# Antibody variants against a mixed polar and apolar site on VapC47

Ribonuclease VapC47 from Mycobacterium tuberculosis posed a problem of mixed chemistry: a binder had to cover apolar helical side chains while accommodating nearby arginines, carboxylates and exposed loop backbone. The structures and binding effects described here, however plausible, were computed and not measured.

Target sequence: MIYMDTSALTKLLISEPETTELRTWLTAQSGQGEDAATSTLGRVELMRVVARYGQPGQTERARYLLDGLDILPLTEPVIGLAETIGPATLRSLDAIHLAAAAQIKRELTAFVTYDHRLLSGCREVGFVTASPGAVR

Starting antibody Fv: VH: EVQLVQSGAEVKKPGSSVKVSCKASGYIFTKLRIHWVRQAPGQGLEWIGEIYPKYVETKYNQKFKDRATLTVDKSTSTAYMELSSLRSEDTAVYYCARSDHWIADLTLGVWGQGTLVTVSS VL: DIQMTQSPSSVSASVGDRVTITCKASQSIGTEIAWYQQKPGKSPKLLIYKVGNLASGVPSRFSDSGSGTDFTLTISSLQPEDFATYFCQQAYSVYPTFGGGTKVEIK

Backbone model:
Amino acid sequence: MIYMDTSALTKLLISEPETTELRTWLTAQSGQGEDAATSTLGRVELMRVVARYGQPGQTERARYLLDGLDILPLTEPVIGLAETIGPATLRSLDAIHLAAAAQIKRELTAFVTYDHRLLSGCREVGFVTASPGAVR
Amino acid sequence: EVQLVQSGAEVKKPGSSVKVSCKASGYIFTKLRIHWVRQAPGQGLEWIGEIYPKYVETKYNQKFKDRATLTVDKSTSTAYMELSSLRSEDTAVYYCARSDHWIADLTLGVWGQGTLVTVSS
Amino acid sequence: DIQMTQSPSSVSASVGDRVTITCKASQSIGTEIAWYQQKPGKSPKLLIYKVGNLASGVPSRFSDSGSGTDFTLTISSLQPEDFATYFCQQAYSVYPTFGGGTKVEIK
């Protein structure tokens, strides 16, 4: 299982320098049998990002993208974990992403994000991360 | 090797239905969407619809949504396209094709060999 | 619906010629385009996708360019195996559409 946050999902809708390498990497993971996931938070955030752009067709493209993903629920245990997961400096939405991904910890092969704070949080909780196409 | 193998040519009368099969091999069938595209003789390509086998979710070109039905059999890794109320203008080669990416990718990297459907009285 | 207007409808060319095919979208599709080659009696074959990404096994004489509404496929030096019909496809909308095709014929 691969968990993607909103920074990764946005690159699949809006062409950015990392988009091509991200798509190539995801295609390779699918060929090895991996599924991709986000959370209800990732769904909400992506749809709100799309609303801000106002471009024709982007809403349908965002829903099409989400239809291809497992959407992890924000259950009461997930919300409880989000209160304490990661470093104390982690922003609330980032903590919710980590806690959501923790639901699939045993199956999680990569947490895909381009957000530096979320990468730091992933390192602290021991998640393997990927940011395909990111410049060192 | 990834392959999509389609059922053989069919001759149909106006008003009847046709069901074309597309057997997939060489990849995990539930991971990638199957698309259906047709090509009338000497004409261009026309997208009919898609099915995502993982969730059995369908999307249709508006032109076909009342006549086309896309299904899958996960146990045999086979996709099906049924077109009802056939007319002579439905005479075409029908292709199944697969996307290469499970995420918002409508680029068709793998194609079946095509199935000629002839509708004549 | 996003219409793809492809031109020319046919090209007569010789081996070694440079061939250029254009595709215009009725609205912006960013770089979400694909190009296909189809030989008589065969299924389409993906050549290039998302501008600049050659499909596996596609020779480097094939290239494309463009963004927004105007796109070009170029064959830099036509080979005998390149005589075929070529189609563009927009992959931006969740309802893909194809250009009308360009038949590249031997002169």

Numbering is sequential along each chain. Binder residues carry VH or VL, and unprefixed residues belong to the target.

In the starting design, the initial running best, CDR-H3 lay against the apolar side chains, CDR-H1 and CDR-H2 faced D35 and D70, and VL engaged R61. Both chains met around Y64.

## The R61 region and the D35 loop

In step 1, VH Y55K + VL Y92E underperformed the start in silico. VL Y92 had rested against R61 and hydrogen-bonded to it and to the P56 backbone, whereas glutamate only grazed them. VH K55 traded a bond to D70 for backbone bonds to D67 and L69. The lost tyrosine contacts in VL seemed the likelier cost.

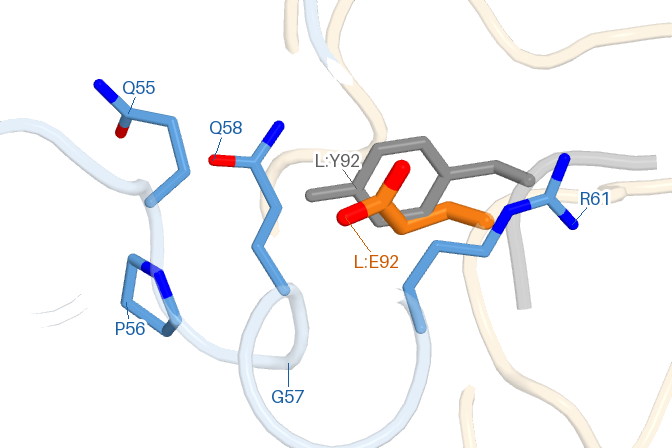
VL Y92E beside P56 and R61, with the old side chain gray, the new one orange and target residues blue. Dashes in these pictures mark polar contacts in a single prediction; the text goes by what most predictions agree on, which may be fewer bonds.

Step 2, VL Y92F + VL Y95L, was predicted to weaken binding. Phenylalanine preserved the R61 contacts but, lacking a hydroxyl, lost the bond to P56. VL L95 gave up a marginal contact with E60, so either change could have contributed.

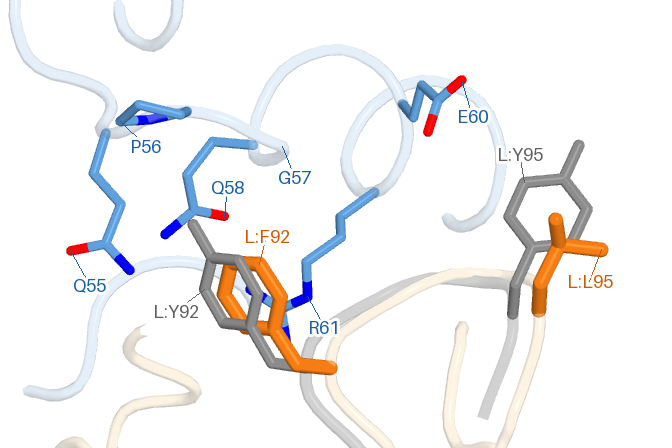
VL Y92F + VL Y95L near P56, E60 and R61.

For VH K31N + VL Y92V, step 3, predicted affinity was far lower. Asparagine reduced the D35 salt bridge to a hydrogen bond, the short valine scarcely reached P56 or R61, and the pose shifted. Loosening two separate edges together may explain the size of the loss.

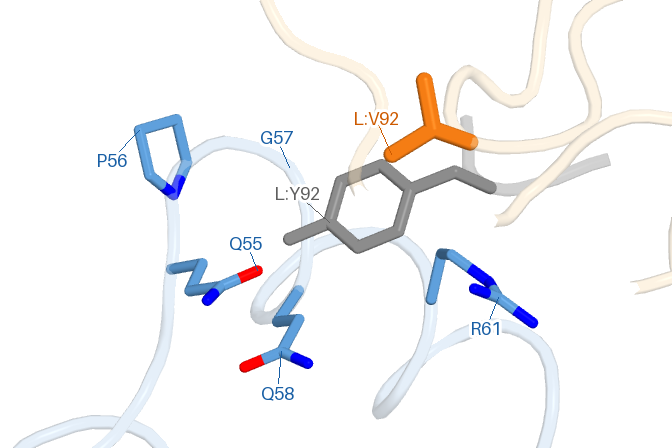
VL Y92V beside P56, G57 and R61.

Step 4, VH K31G + VH E50L, had a negative predicted effect. Glycine gave up the contacts with G33 and D35, and leucine could not reproduce the glutamate's hydrogen bond to Y64. VH I103 also lost its packing against L12 and L65.

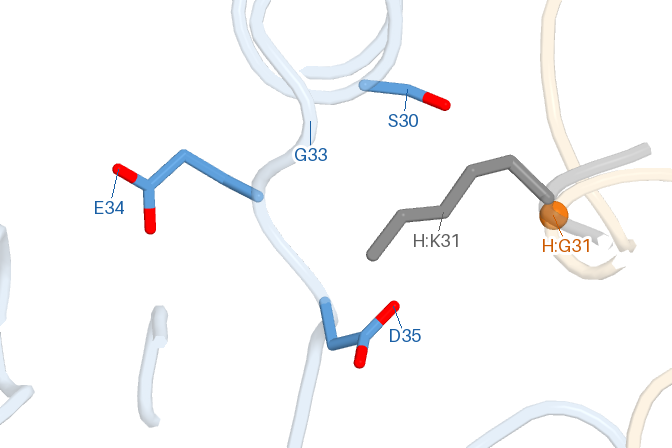
VH K31G opposite G33 and D35.

## The helical face and the surroundings of Y64

In step 5, VH E50V + VH W102Q + VL V94K was expected to reduce affinity sharply. The original residues had contacted Y64 and E60 and, through the tryptophan, L26, S30 and A36. The variant could not be placed reliably, leaving no new contacts to interpret.

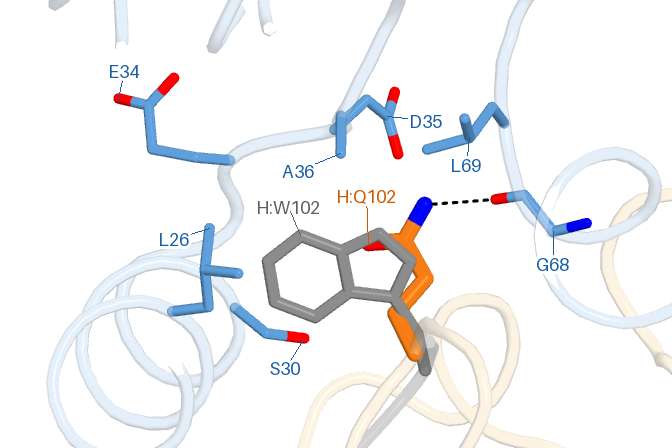
VH W102Q with L26, S30 and A36.

VH D100Y + VL E32Q underperformed in silico in step 6. The neutral glutamine still touched R61 but could not form the salt bridge, a plausible cost. VH Y100 found no stable partner where aspartate had brushed T27, and the binder moved on the target.

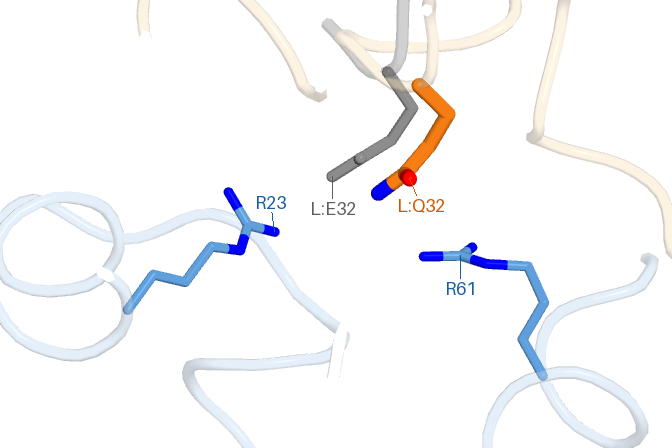
VL E32Q near R23 and R61.

Step 7, VH K31N + VH H101R + VL Y92I, left predicted affinity about level. VH R101 exchanged the histidine's R23 and T27 contacts for a G68 backbone bond and a D35 salt bridge, perhaps replacing the bridge lost with VH K31. VL I92 retained only its backbone bond to R61. The start remained the running best.

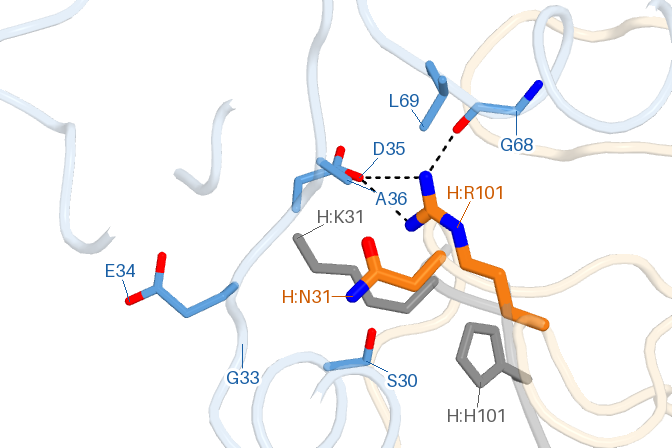
VH H101R + VH K31N around D35 and G68.

The predicted effect of step 8, VH H35M + VL V94K, was strongly negative. The valine had lain against E60 and Y64, and the histidine had skimmed Y64. With no dependable model of the new complex, the cause stayed unresolved.

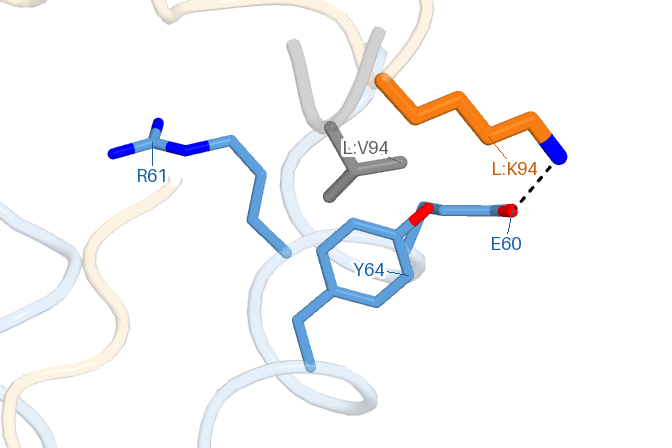
VL V94K with E60, R61 and Y64.

Step 9, VH R33M + VH I103N, was predicted to weaken binding greatly. Methionine still covered Y64 but lost the bond to its backbone. The isoleucine had nestled among M4, L12, L65 and L69, whereas asparagine turned to L26 and T27. Abandoning that apolar cluster was probably costly, although the change was not tested alone.

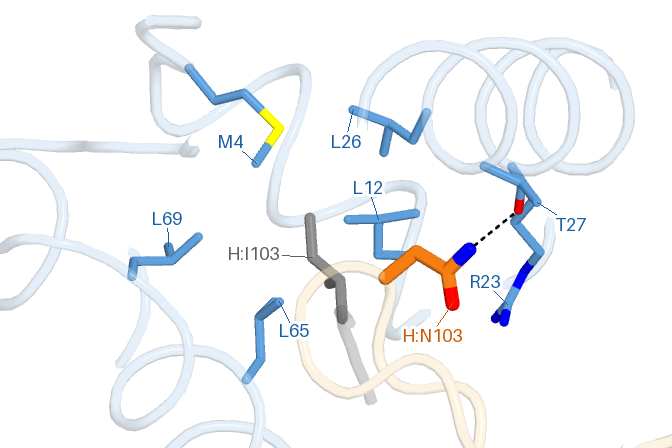
VH I103N among M4, L12, T27, L65 and L69.

In step 10, VH R33F + VH H101L underperformed heavily in silico. Apolar side chains replaced an arginine bonded to the Y64 backbone and a histidine lying against R23 and T27. No trustworthy binding geometry emerged to explain the loss.

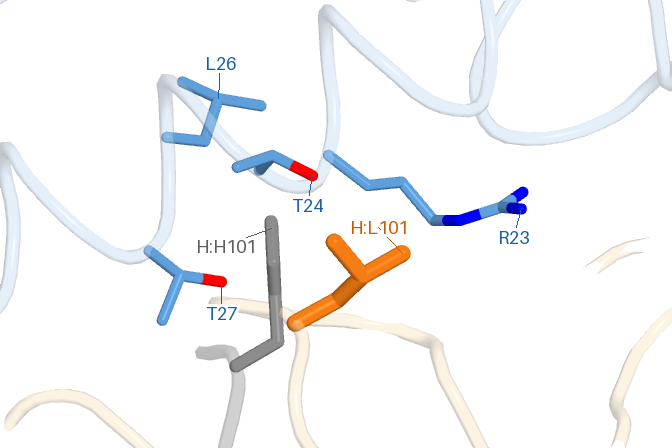
VH H101L with R23 and T27.

## The acidic rim at D35, D67 and D70

Step 11, VH K31F + VH D100H, was predicted to strengthen binding and became the running best. Phenylalanine lay across G33, E34 and D35, suggesting that surface coverage could substitute for the lysine's salt bridge. VH H100 made no lasting contact, though removing a negative charge might have helped indirectly.

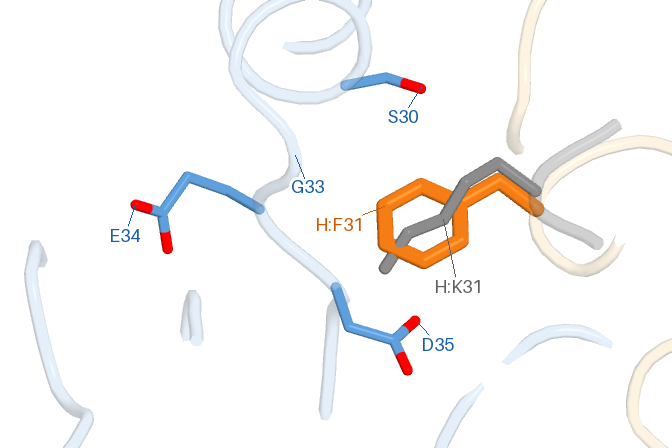
VH K31F against G33, E34 and D35.

In step 12, VH F31H + VH Y55K + VH W102P outperformed that design in silico, and all three changes were carried forward. Histidine kept a ring at the loop while adding hydrogen bonds to S30 and D35. Lysine again swapped the D70 bond for the D67 and L69 backbone, and proline covered T27 and S30 in place of the tryptophan's broader patch. The added polar bonds may have outweighed the reduced packing.

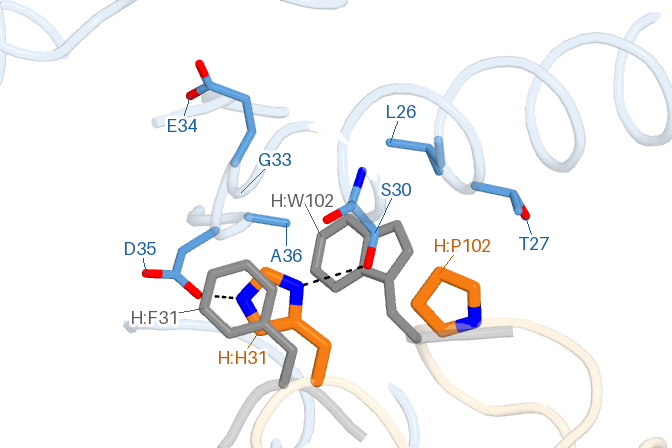
VH W102P + VH F31H near T27, S30 and D35.

The predicted effect of step 13, VH H31K + VL V94K, was roughly neutral, and neither change was kept. VH K31 regained the D35 salt bridge but lost the S30 bonds, while VL K94 touched E60 without Y64. VL V94K was therefore tolerable here, despite featuring in two large earlier losses.

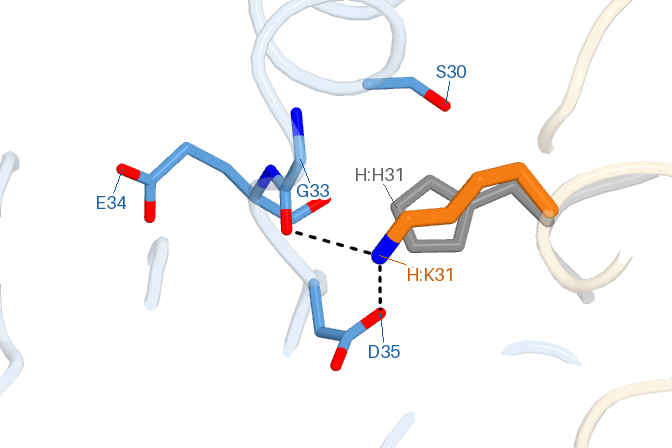
VH H31K beside S30, G33 and D35.

Step 14, VH I28L + VH R33V + VH K54N, made little difference to predicted affinity and was set aside. Leucine touched G33 as isoleucine had, valine lost Y64, and asparagine replaced salt bridges to D35 and D70 with a D35 hydrogen bond. A new bridge from VH K55 to D70 possibly compensated.

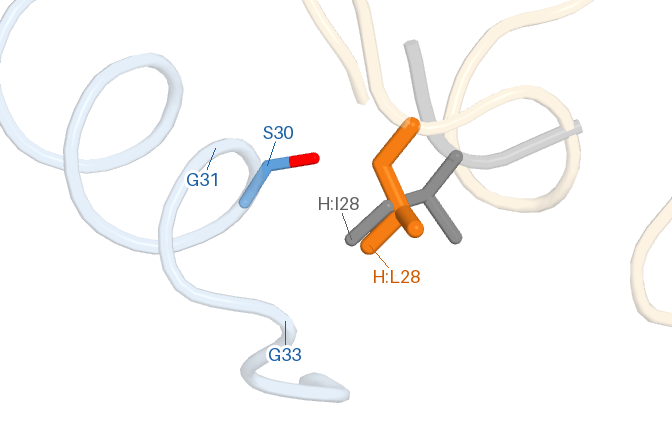
VH I28L near S30, G31 and G33.

In step 15, VH Y52Q + VH K55H + VL Y95N probably lowered predicted affinity, so the running best stood. Glutamine lost the tyrosine's packing and backbone bond at G68, and histidine bonded to L69 but no longer to D67. VL N95 lost a faint E60 contact. A looser hold on this exposed backbone was one possible cause.

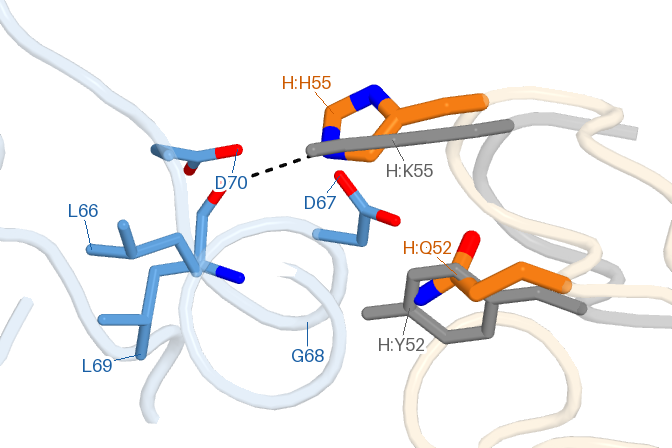
VH K55H + VH Y52Q along D67, G68 and L69.

## CDR-H3 beside L65

Step 16, VH L32F + VH A104G, was expected to enhance affinity and became the running best. The direct contacts did not explain this: phenylalanine only brushed T27 and S30, and glycine surrendered most of the alanine's packing against Y64 and L65. New hydrogen bonds from VH H101 to T27 and VL N53 to T20 suggested that the loops had resettled.

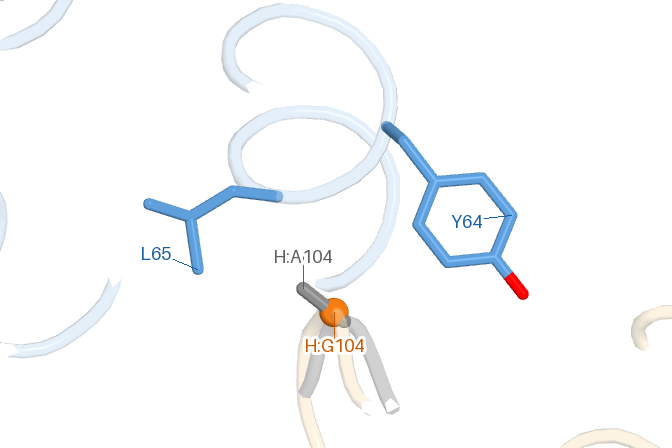
VH A104G beside Y64 and L65.

VH H101Y + VH G104L, step 17, roughly matched the running best in silico and was not retained. Tyrosine kept the R23 contact but lost the T27 bond, while leucine reached L13, Y64 and L65. The gain and loss may have cancelled.

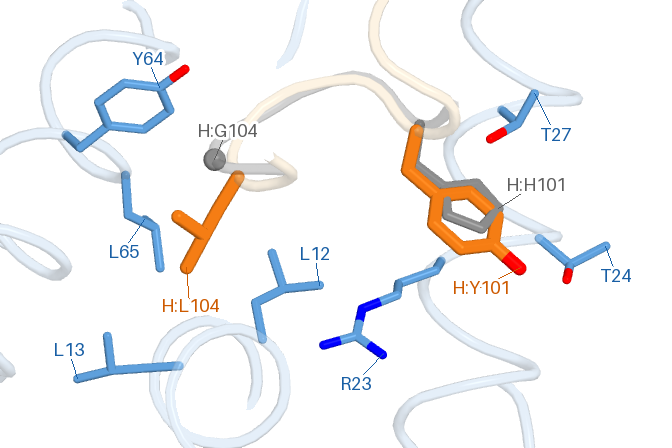
VH H101Y + VH G104L near L13, R23, T27, Y64 and L65.

## The interface as a whole

The overall best design came from step 16, with far higher predicted affinity than the start. It carried VH K31H + VH L32F + VH Y55K + VH D100H + VH W102P + VH A104G, with VL unchanged.

Final sequence: VH: EVQLVQSGAEVKKPGSSVKVSCKASGYIFTHFRIHWVRQAPGQGLEWIGEIYPKKVETKYNQKFKDRATLTVDKSTSTAYMELSSLRSEDTAVYYCARSHHPIGDLTLGVWGQGTLVTVSS VL: DIQMTQSPSSVSASVGDRVTITCKASQSIGTEIAWYQQKPGKSPKLLIYKVGNLASGVPSRFSDSGSGTDFTLTISSLQPEDFATYFCQQAYSVYPTFGGGTKVEIK

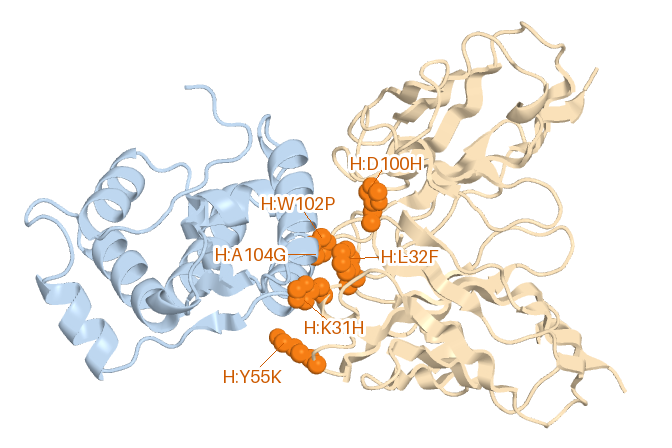
The final complex, with the target pale blue, the binder pale orange and side chains differing from the start as orange spheres.

Because changes always came in groups, preferences at single positions remained inferences. At the centre, the predictions favored an apolar VH I103 against L65 and L69, with Y64 surrounded by the hydrogen-bonding VH E50 and the aliphatic VH L106 and VL V94. At R61, they favored an acidic VL E32 and the ring and hydroxyl of VL Y92. Along the acidic rim, they favored a polar ring such as VH H31, an aromatic VH Y52 over G68, and cationic donors such as VH K54 and VH K55. Bulk appeared unnecessary at VH positions 102 and 104.

The predictions disfavored combinations that made VH position 103 polar, removed the carboxylate of VH E50 or VL E32, or stripped contacts from D35 and R61 without supplying replacements.